Engineer: The target is adenylate kinase from a Chloroflexota bacterium: MTYAGHRLSTPPGRRRILLLVGPVGSGKGTQAEALSRQLGLQHLASGELFRRALREGTQLGERARSYMEHGDLVPDEITIEMFMAELARPEAAAGAILDGFPRTVAQAEALDATVAERGERIEKVISLEVPTEELVARAAGRRVCPTCGTPYHVSSDPPRVAGICDNDGTSLVQRDDDRPEVVRARLAKQVPPMLEVLAHYERAGIVAHIDGRGPAEQVTEAILRALTADVSAA

The starting design is an 80-residue minibinder: DDDDEIREDLEEIAEFFLRIFQRNLDRARRRGRGSRRERAAIARRFQRVLENIFEFFFPDNDLAYEFYQEIQRILEEYEQ

Predicted starting complex, target first:
């Protein structure tokens, strides 16, 4: 028996929307992929949204392109509309994990308002926390083949022969941007706005502060415990 | 394998970025604003656009960071 001519969609306000926040080198992308697989949520990476908008020539993509053509930043409203368009797709029926967005308080406020207009909310903000000196140390151990681009790490992902690319025998190099002073400068630029975003969500009591040190699997488990603890308490 | 697909997209985005930067330099020159100071100002503005595109939309992507660094070096030539 067919119900009255309609296939019901997932009701608004039932979807899980998670934010994943962390500096470069914190393992954010690895965790987003793992959580997406385990929770059945769509991983929405800001880079994918941007590439798709430009490639497809959508009205949103054309508006974004117009701003960039004049040397202007893309307005937050356009970025949020790209996210909301992806969230409206059937693949995101259970919800999504946002990676790389929001990055400023203004973006966070606009996202909150847009989500609330649809009867939904940000369930949790996951903050991956790795001390600056550990992020610097991780970068300092990186090596790259200048011929093929294959990355290595002197301790966590070494080549078979020290200093030599596995693919082509080229001597590996440490990129200038992996030097401690360069890494610190990059983090000094990323971290202050990130902390302001976290403070915004801390006032709502939805930030889970996760130790991002150690094996990726243990980090994933800590995140999952933080998410299920809230559900159990409700 | 996924790196090959992402590399092609990044090459297109990098070409787009350099094209719009050059267009802005040409527009300024046609309007009588092609001085060294004006070109440096355009380069500084496009530095922010570059950061928006590559770091904001492609955080933690080594390949994207390589494209960012290469274009950054190009912009720095104009800022001198």
């Amino acid at each position: 028996m067919t119900y009255a001519g309609h296939r019901l969609s997932t009701p608004p306000g039932r979807r899980r929307i998670l934010l994943l926040v962390g500096p470069v080198g914190s393992g954010k992308g690895t965790q987003a992929e793992a959580l997406s697989r385990q929770l059945g949520l769509q991983h929405l990476a800001s880079g994918e949204l941007f590439r798709r908008a430009l490639r497809e020539g959508t009205q949103l993509g054309e508006r974004a392109r117009s701003y960039m053509e004049h040397g202007d930043l893309v307005p937050d409203e356009i970025t949020i509309e790209m996210f909301m368009a992806e969230l409206a797709r059937p693949e995101a029926a259970a919800g999504a994990i946002l990676d790389g967005f929001p990055r400023t308080v203004a973006q966070a406020e606009a996202l909150d308002a847009t989500v609330a207009e649809r009867g939904e909310r940000i369930e949790k903000v996951i903050s991956l926390e790795v001390p600056t000196e550990e992020l610097v140390a991780r970068a300092a151990g990186r090596r790259v083949c200048p011929t093929c681009g294959t990355p290595y790490h002197v301790s966590s992902d070494p080549p078979r022969v020290a200093g030599i690319c596995d693919n082509d025998g080229t001597s590996l190099v440490q990129r200038d941007d992996d030097r401690p002073e360069v890494v610190r400068a990059r983090l000094a630029k990323q971290v202050p706005p990130m902390l302001e975003v976290l403070a915004h969500y801390e006032r709502a009591g939805i930030v889970a502060h996760i130790d991002g040190r150690g094996p990726a699997e243990q980090v994933t488990e800590a995140i999952l415990r933080a998410l299920t603890a809230d559900v159990s308490a409700a | 394998d996924d790196d090959d697909e992402i590399r092609e997209d990044l090459e297109e985005i990098a070409e787009f970025f350099l094209r719009i930067f050059q267009r802005n330099l040409d527009r300024a020159r046609r309007r009588g604003r092609g001085s060294r100071r004006e070109r440096a100002a355009i380069a500084r503005r496009f530095q922010r656009v570059l950061e928006n595109i590559f770091e904001f939309f492609f955080p933690d992507n080594d390949l994207a960071y390589e494209f960012y660094q290469e274009i950054q070096r190009i912009l720095e030539e104009y800022e001198q």

How does it sit?

Analyst: The structures and binding effects are all computed, not measured, and may be mistaken. On binder helix 1, Asp9 forms salt bridges with target Arg51 and Arg55, while Phe16 and Ile20 cover target Met68 and Glu69. Helix 2 lies along the target's Gly71 to Leu73 loop and sets Ile53 and Phe57 against target Phe50. The following loop and helix 3 reach target Val24, Arg142, Arg175 and Arg186. Each design is compared with the template, meaning the best so far.

Engineer: Would you expect E51Q with Y65F to destabilise the complex?

Analyst: Yes, it is predicted to be destabilised. In the template, binder Glu51 pairs with target Lys189, and binder Tyr65 rests on target Arg186. The swaps remove a charge and a hydroxyl, but this design has no reliable placement and cannot separate their effects.

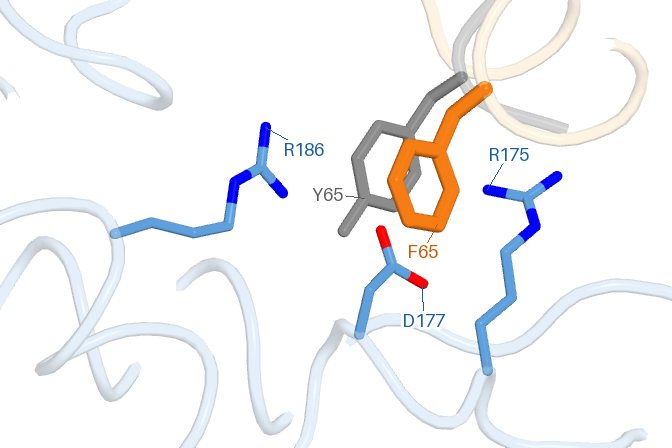
Y65F near target Arg175, Asp177 and Arg186, with the old side chain gray, the new one orange and target residues blue. Here and below, any dashes link polar atoms that lie close in one sampled model; some don't hold up in repeat predictions, and the text doesn't count them.

Engineer: Would F58Y be considered an affinity-maturing swap?

Analyst: No, it erodes predicted affinity. Phe58, in the binder's loop, lies against target Gly47 and Arg51. An added hydroxyl may suit that spot poorly, though the new arrangement is too uncertain to tell.

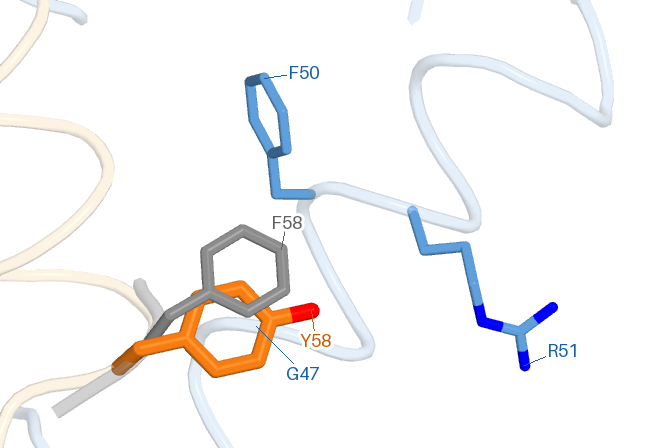
F58Y beside target Gly47, Phe50 and Arg51.

Engineer: Is the R45T version a better binder than the template?

Analyst: No, it is modelled as a poorer binder. Arg45 on binder helix 2 only grazes target His70 and Gly71, and the threonine version cannot be placed confidently. The contacts do not explain the loss.

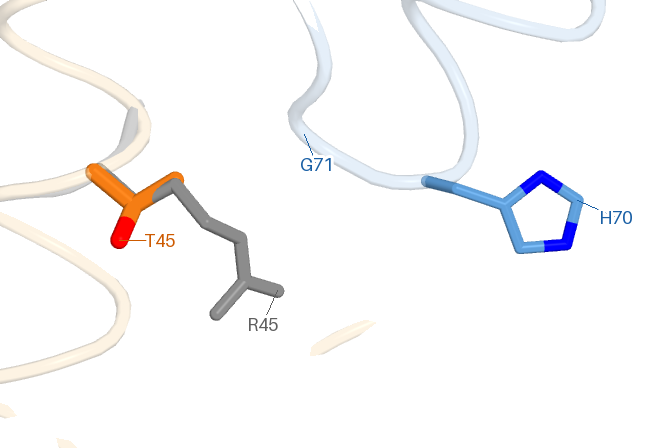
R45T laid onto the earlier design's pose, with target His70 and Gly71.

Engineer: Would F46L with F58H be preferred for engaging the target?

Analyst: No, the template is expected to bind far better. Its helix 2 Phe46 covers target Gly71, and its Phe58 covers target Gly47 and Arg51. Glycine leaves backbone exposed for a broad ring to lie on, so either swap could cost packing, but no dependable pose emerges.

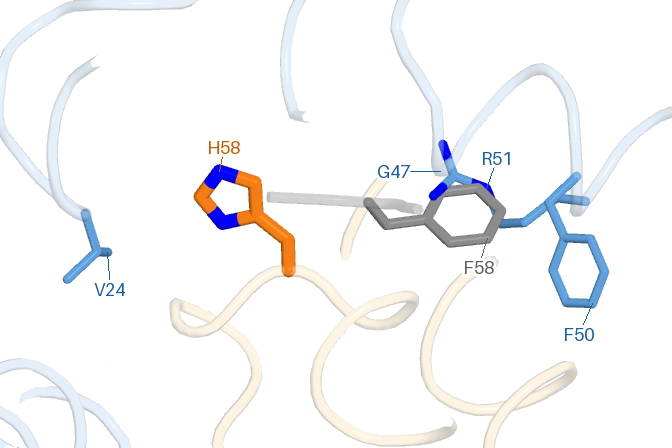
F58H among target Val24, Gly47, Phe50 and Arg51.

Engineer: Gain, loss or no change from F56R?

Analyst: A large predicted gain. On binder helix 2, Phe56 sits against target Thr79, Phe101, Arg103 and Gln107. Arginine keeps the Thr79 contact, forms a salt bridge with target Asp76 and hydrogen-bonds to the backbone of target Val74. Binder Phe57 now meets Thr79 too. This fairly polar site seems to prefer a polar partner. F56R enters the template.

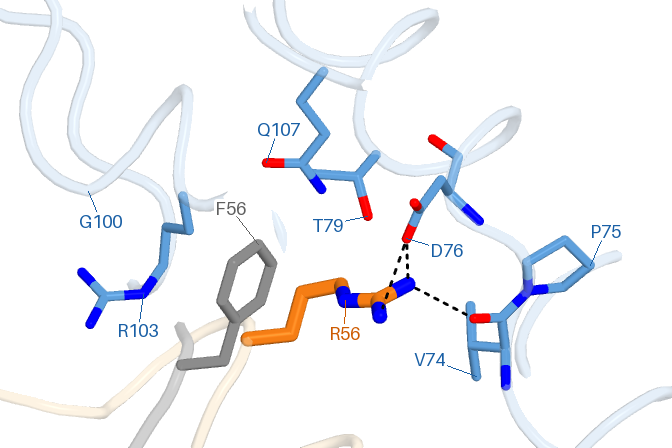
F56R with target Val74, Asp76, Thr79, Arg103 and Gln107.

Engineer: Would you expect F58L with N61V to destabilise the complex?

Analyst: Yes, the predicted destabilisation is large. In the binder's loop, Phe58 now touches target Gly47, Phe50 and Arg51, while Asn61 has no consistent partner. Leucine might cover less surface, or valine might distort the loop; without a trustworthy pose, both remain guesses.

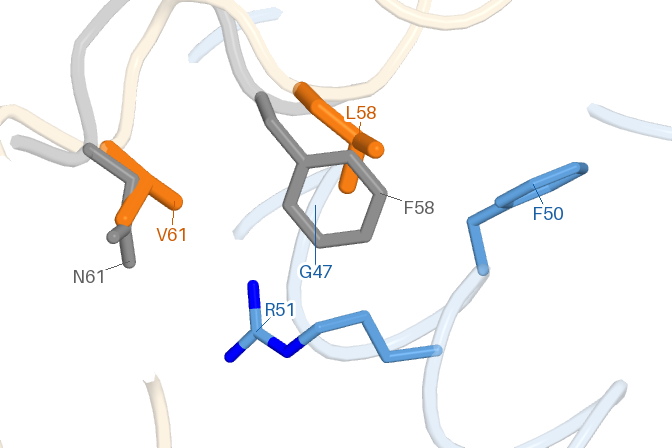
F58L and N61V with target Gly47, Phe50 and Arg51.

Engineer: Would E51Q alone mature affinity?

Analyst: No, computed affinity falls. Glu51 on binder helix 2 forms a salt bridge with target Lys189, which glutamine scarcely contacts. The two side chains are similar in size, so the missing charge is the likely cause.

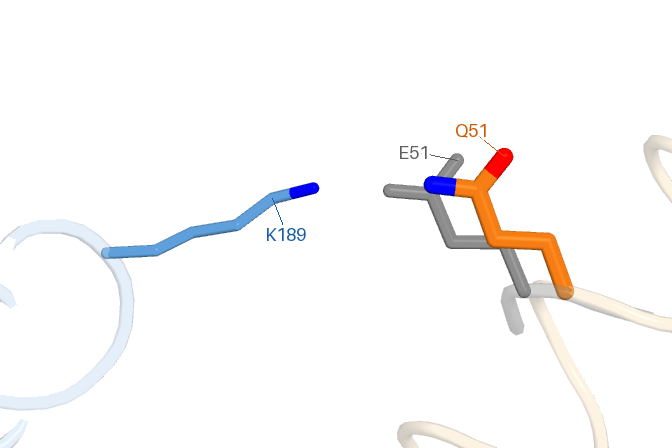
E51Q beside target Lys189.

Engineer: Is the version with R45K and F54L a better binder?

Analyst: No, it is predicted to be far poorer. On binder helix 2, Lys45 keeps arginine's hydrogen bond to the backbone of target His70 and rests on target Gly71. Leu54 loses phenylalanine's faint contact with target Arg186, and binder Val49 leaves target Met68. These modest shifts hardly explain so large a drop, and neither swap is isolated.

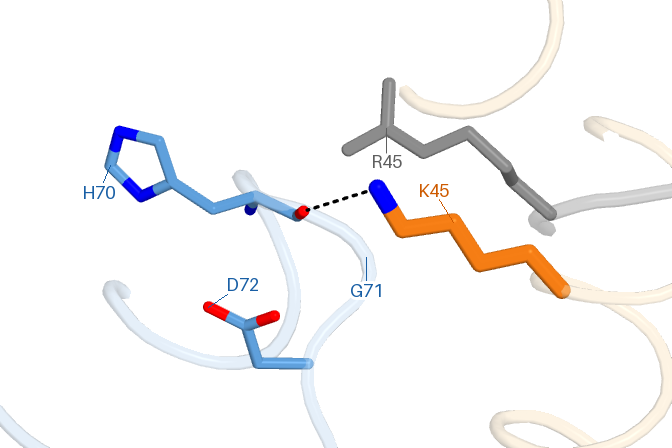
R45K near target His70, Gly71 and Asp72.

Engineer: Would D60S be preferred over the template?

Analyst: No, the template is expected to bind far better. Asp60 in the binder's loop pairs with target Lys28 and hydrogen-bonds to the backbone of target Val24. Serine only brushes both, and binder Phe57 loses a backbone hydrogen bond to target Ser46. The carboxylate's contacts apparently outweigh any repulsion from nearby target Asp99.

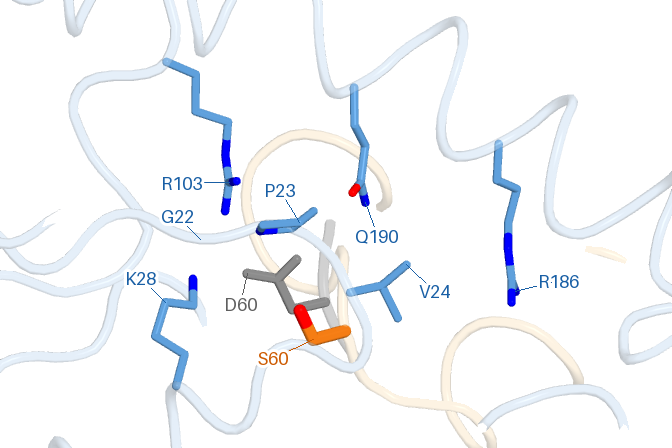
D60S with target Val24, Lys28, Arg103 and Arg186.

Engineer: Gain, loss or no change from F58Y on the present template?

Analyst: A predicted loss. Tyrosine touches target Gly47, Phe50 and Arg51 just as phenylalanine does, but binder Ile13 loses target Arg51 and Leu54. Binder Arg56 and Phe57 gain contacts with target Pro75 and Val74, respectively. Accommodating the hydroxyl may shift the binder at the expense of helix 1.

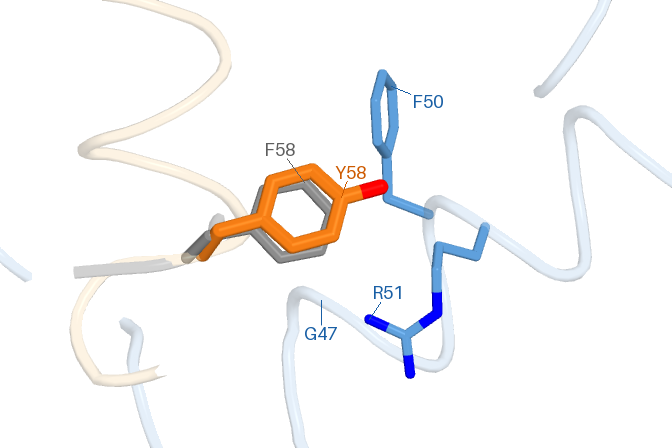
F58Y against target Gly47, Phe50 and Arg51.

Engineer: Would you expect D9E to destabilise the complex?

Analyst: No, modelled stability stays about the same. On binder helix 1, glutamate loses aspartate's packing against target Arg51 and Arg55 but keeps the salt bridges, suggesting that charge matters more than length. The template retains Asp9.

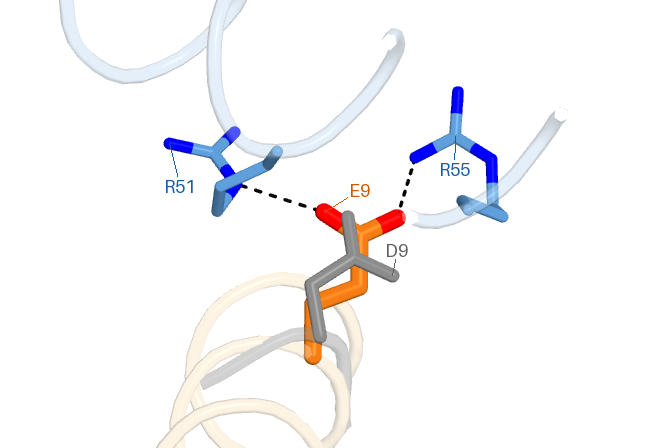
D9E with target Arg51 and Arg55.

Engineer: Would I6E be considered affinity-maturing?

Analyst: Yes, it raises predicted affinity. On binder helix 1, both isoleucine and glutamate lie against target Arg51. No new salt bridge appears, so the contacts leave the gain unexplained, although an acid may complement the target's nearby arginines. I6E is carried forward.

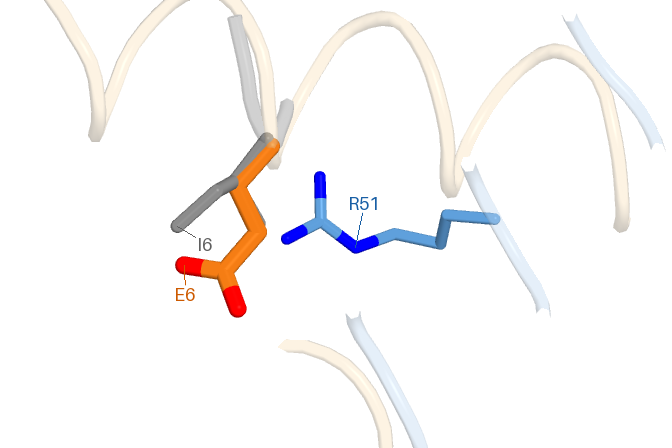
I6E beside target Arg51.

Engineer: Is the version with N24H and P59A a better binder?

Analyst: Yes, it is modelled as the better binder. On binder helix 1, His24 keeps asparagine's hydrogen bond to the backbone of target Glu69 and adds contact with target His70. In the binder's loop, Pro59 touches target Arg103 and bonds through its backbone to target Gln190; Ala59 bonds to target Arg186 instead. Binder Asp60 gains a salt bridge with target Arg103, though binder Glu66 nears the like-charged target Asp177. Either swap could be responsible, and both join the template.

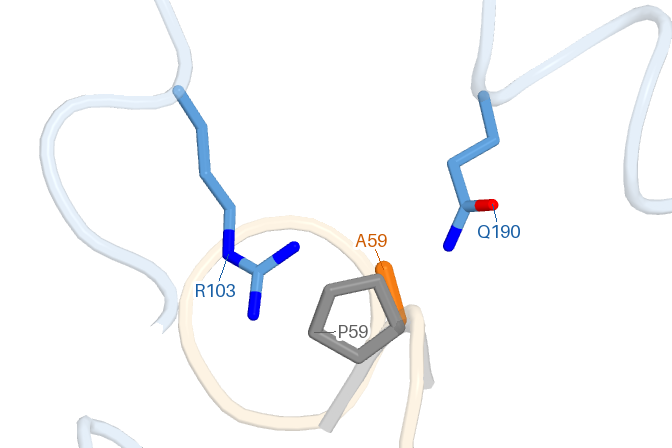
P59A near target Arg103 and Gln190.

Engineer: Would F16W with Y65F be preferred for engaging the target?

Analyst: No, neither design is expected to bind better. Trp16 on binder helix 1 still covers target Arg65, Met68 and Glu69, and Phe65 on helix 3 still meets target Asp177, Val182 and Arg186. Helix 2 gains some packing without evident benefit. An aromatic ring may suffice at both positions, unless opposing effects cancel. Neither swap is kept.

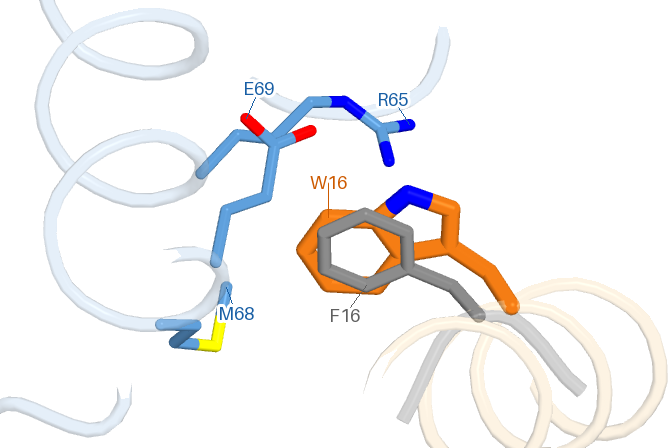
F16W with target Arg65, Met68 and Glu69.

Engineer: Gain, loss or no change from R56Q?

Analyst: Essentially no predicted change. Binder Gln56 gives up the salt bridge with target Asp76 but hydrogen-bonds to target Thr79 and the backbone of target Val74. This suggests that arginine's advantage over phenylalanine lies in polar contacts, which need not involve a charge. Arg56 stays.

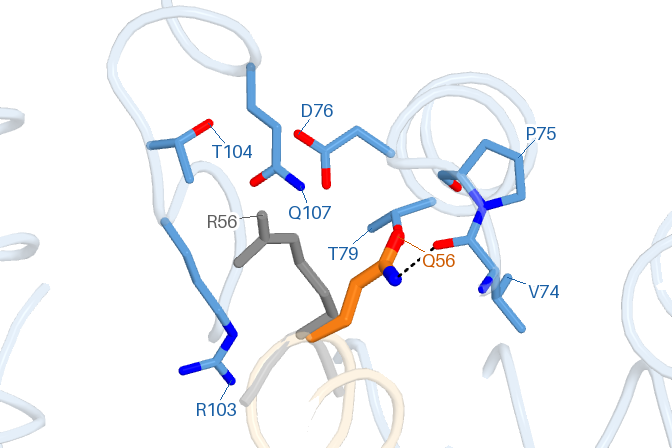
R56Q among target Val74, Asp76, Thr79 and Arg103.

Engineer: Would you expect D9I to destabilise the complex?

Analyst: Yes, it is predicted to be greatly destabilised. Binder Ile9 still touches target Arg51 but cannot form aspartate's salt bridges with Arg51 and Arg55. Binder Glu5 also loses target Arg55, and binder Glu6 and Leu10 lose target Arg51. New contacts further along helix 1, including binder Glu12 pairing with target Arg55, do not compensate. An acid here probably anchors this end of the helix.

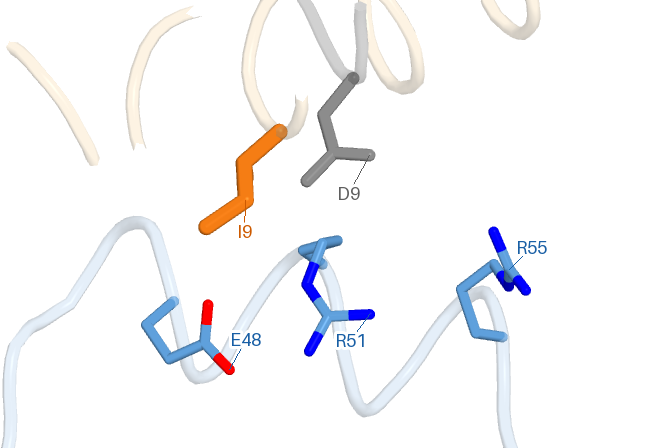
D9I with target Glu48, Arg51 and Arg55.

Engineer: Which design is best overall?

Analyst: The one carrying I6E, N24H, F56R and P59A. Its interface is confidently modelled, and it is predicted to bind far better than the start.

Its sequence is: DDDDEEREDLEEIAEFFLRIFQRHLDRARRRGRGSRRERAAIARRFQRVLENIFERFFADNDLAYEFYQEIQRILEEYEQ

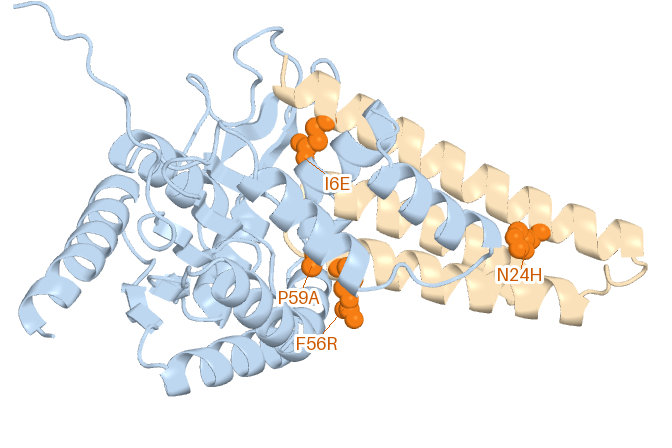
The whole final complex, with the target pale blue, the binder pale orange and the side chains that differ from the start as orange spheres.

Engineer: What does this target want from a binder?

Analyst: The predictions favor acids facing its basic residues: Asp or Glu at binder position 9 for target Arg51 and Arg55, with binder Glu6 nearby, and binder Asp60 for target Lys28 and Arg103. They also favor keeping binder Glu51, although binder Glu55 is the partner of target Lys189 in the final model.

Binder position 56 does best with a polar side chain, Arg or Gln, near target Val74, Asp76 and Thr79. Binder Ile53, Phe57 and Phe58 supply hydrophobic packing around target Phe50, and aromatic rings at binder positions 16 and 65 cover the flanks. Binder His24 and Ala59 are supported only as a pair.

The predictions argue against removing the binder's charge at 9, 51 or 60, putting threonine at 45, or adding a hydroxyl to Phe58. The other replacements at 58, and R45K with F54L, also fare badly, but in paired swaps whose effects cannot be separated.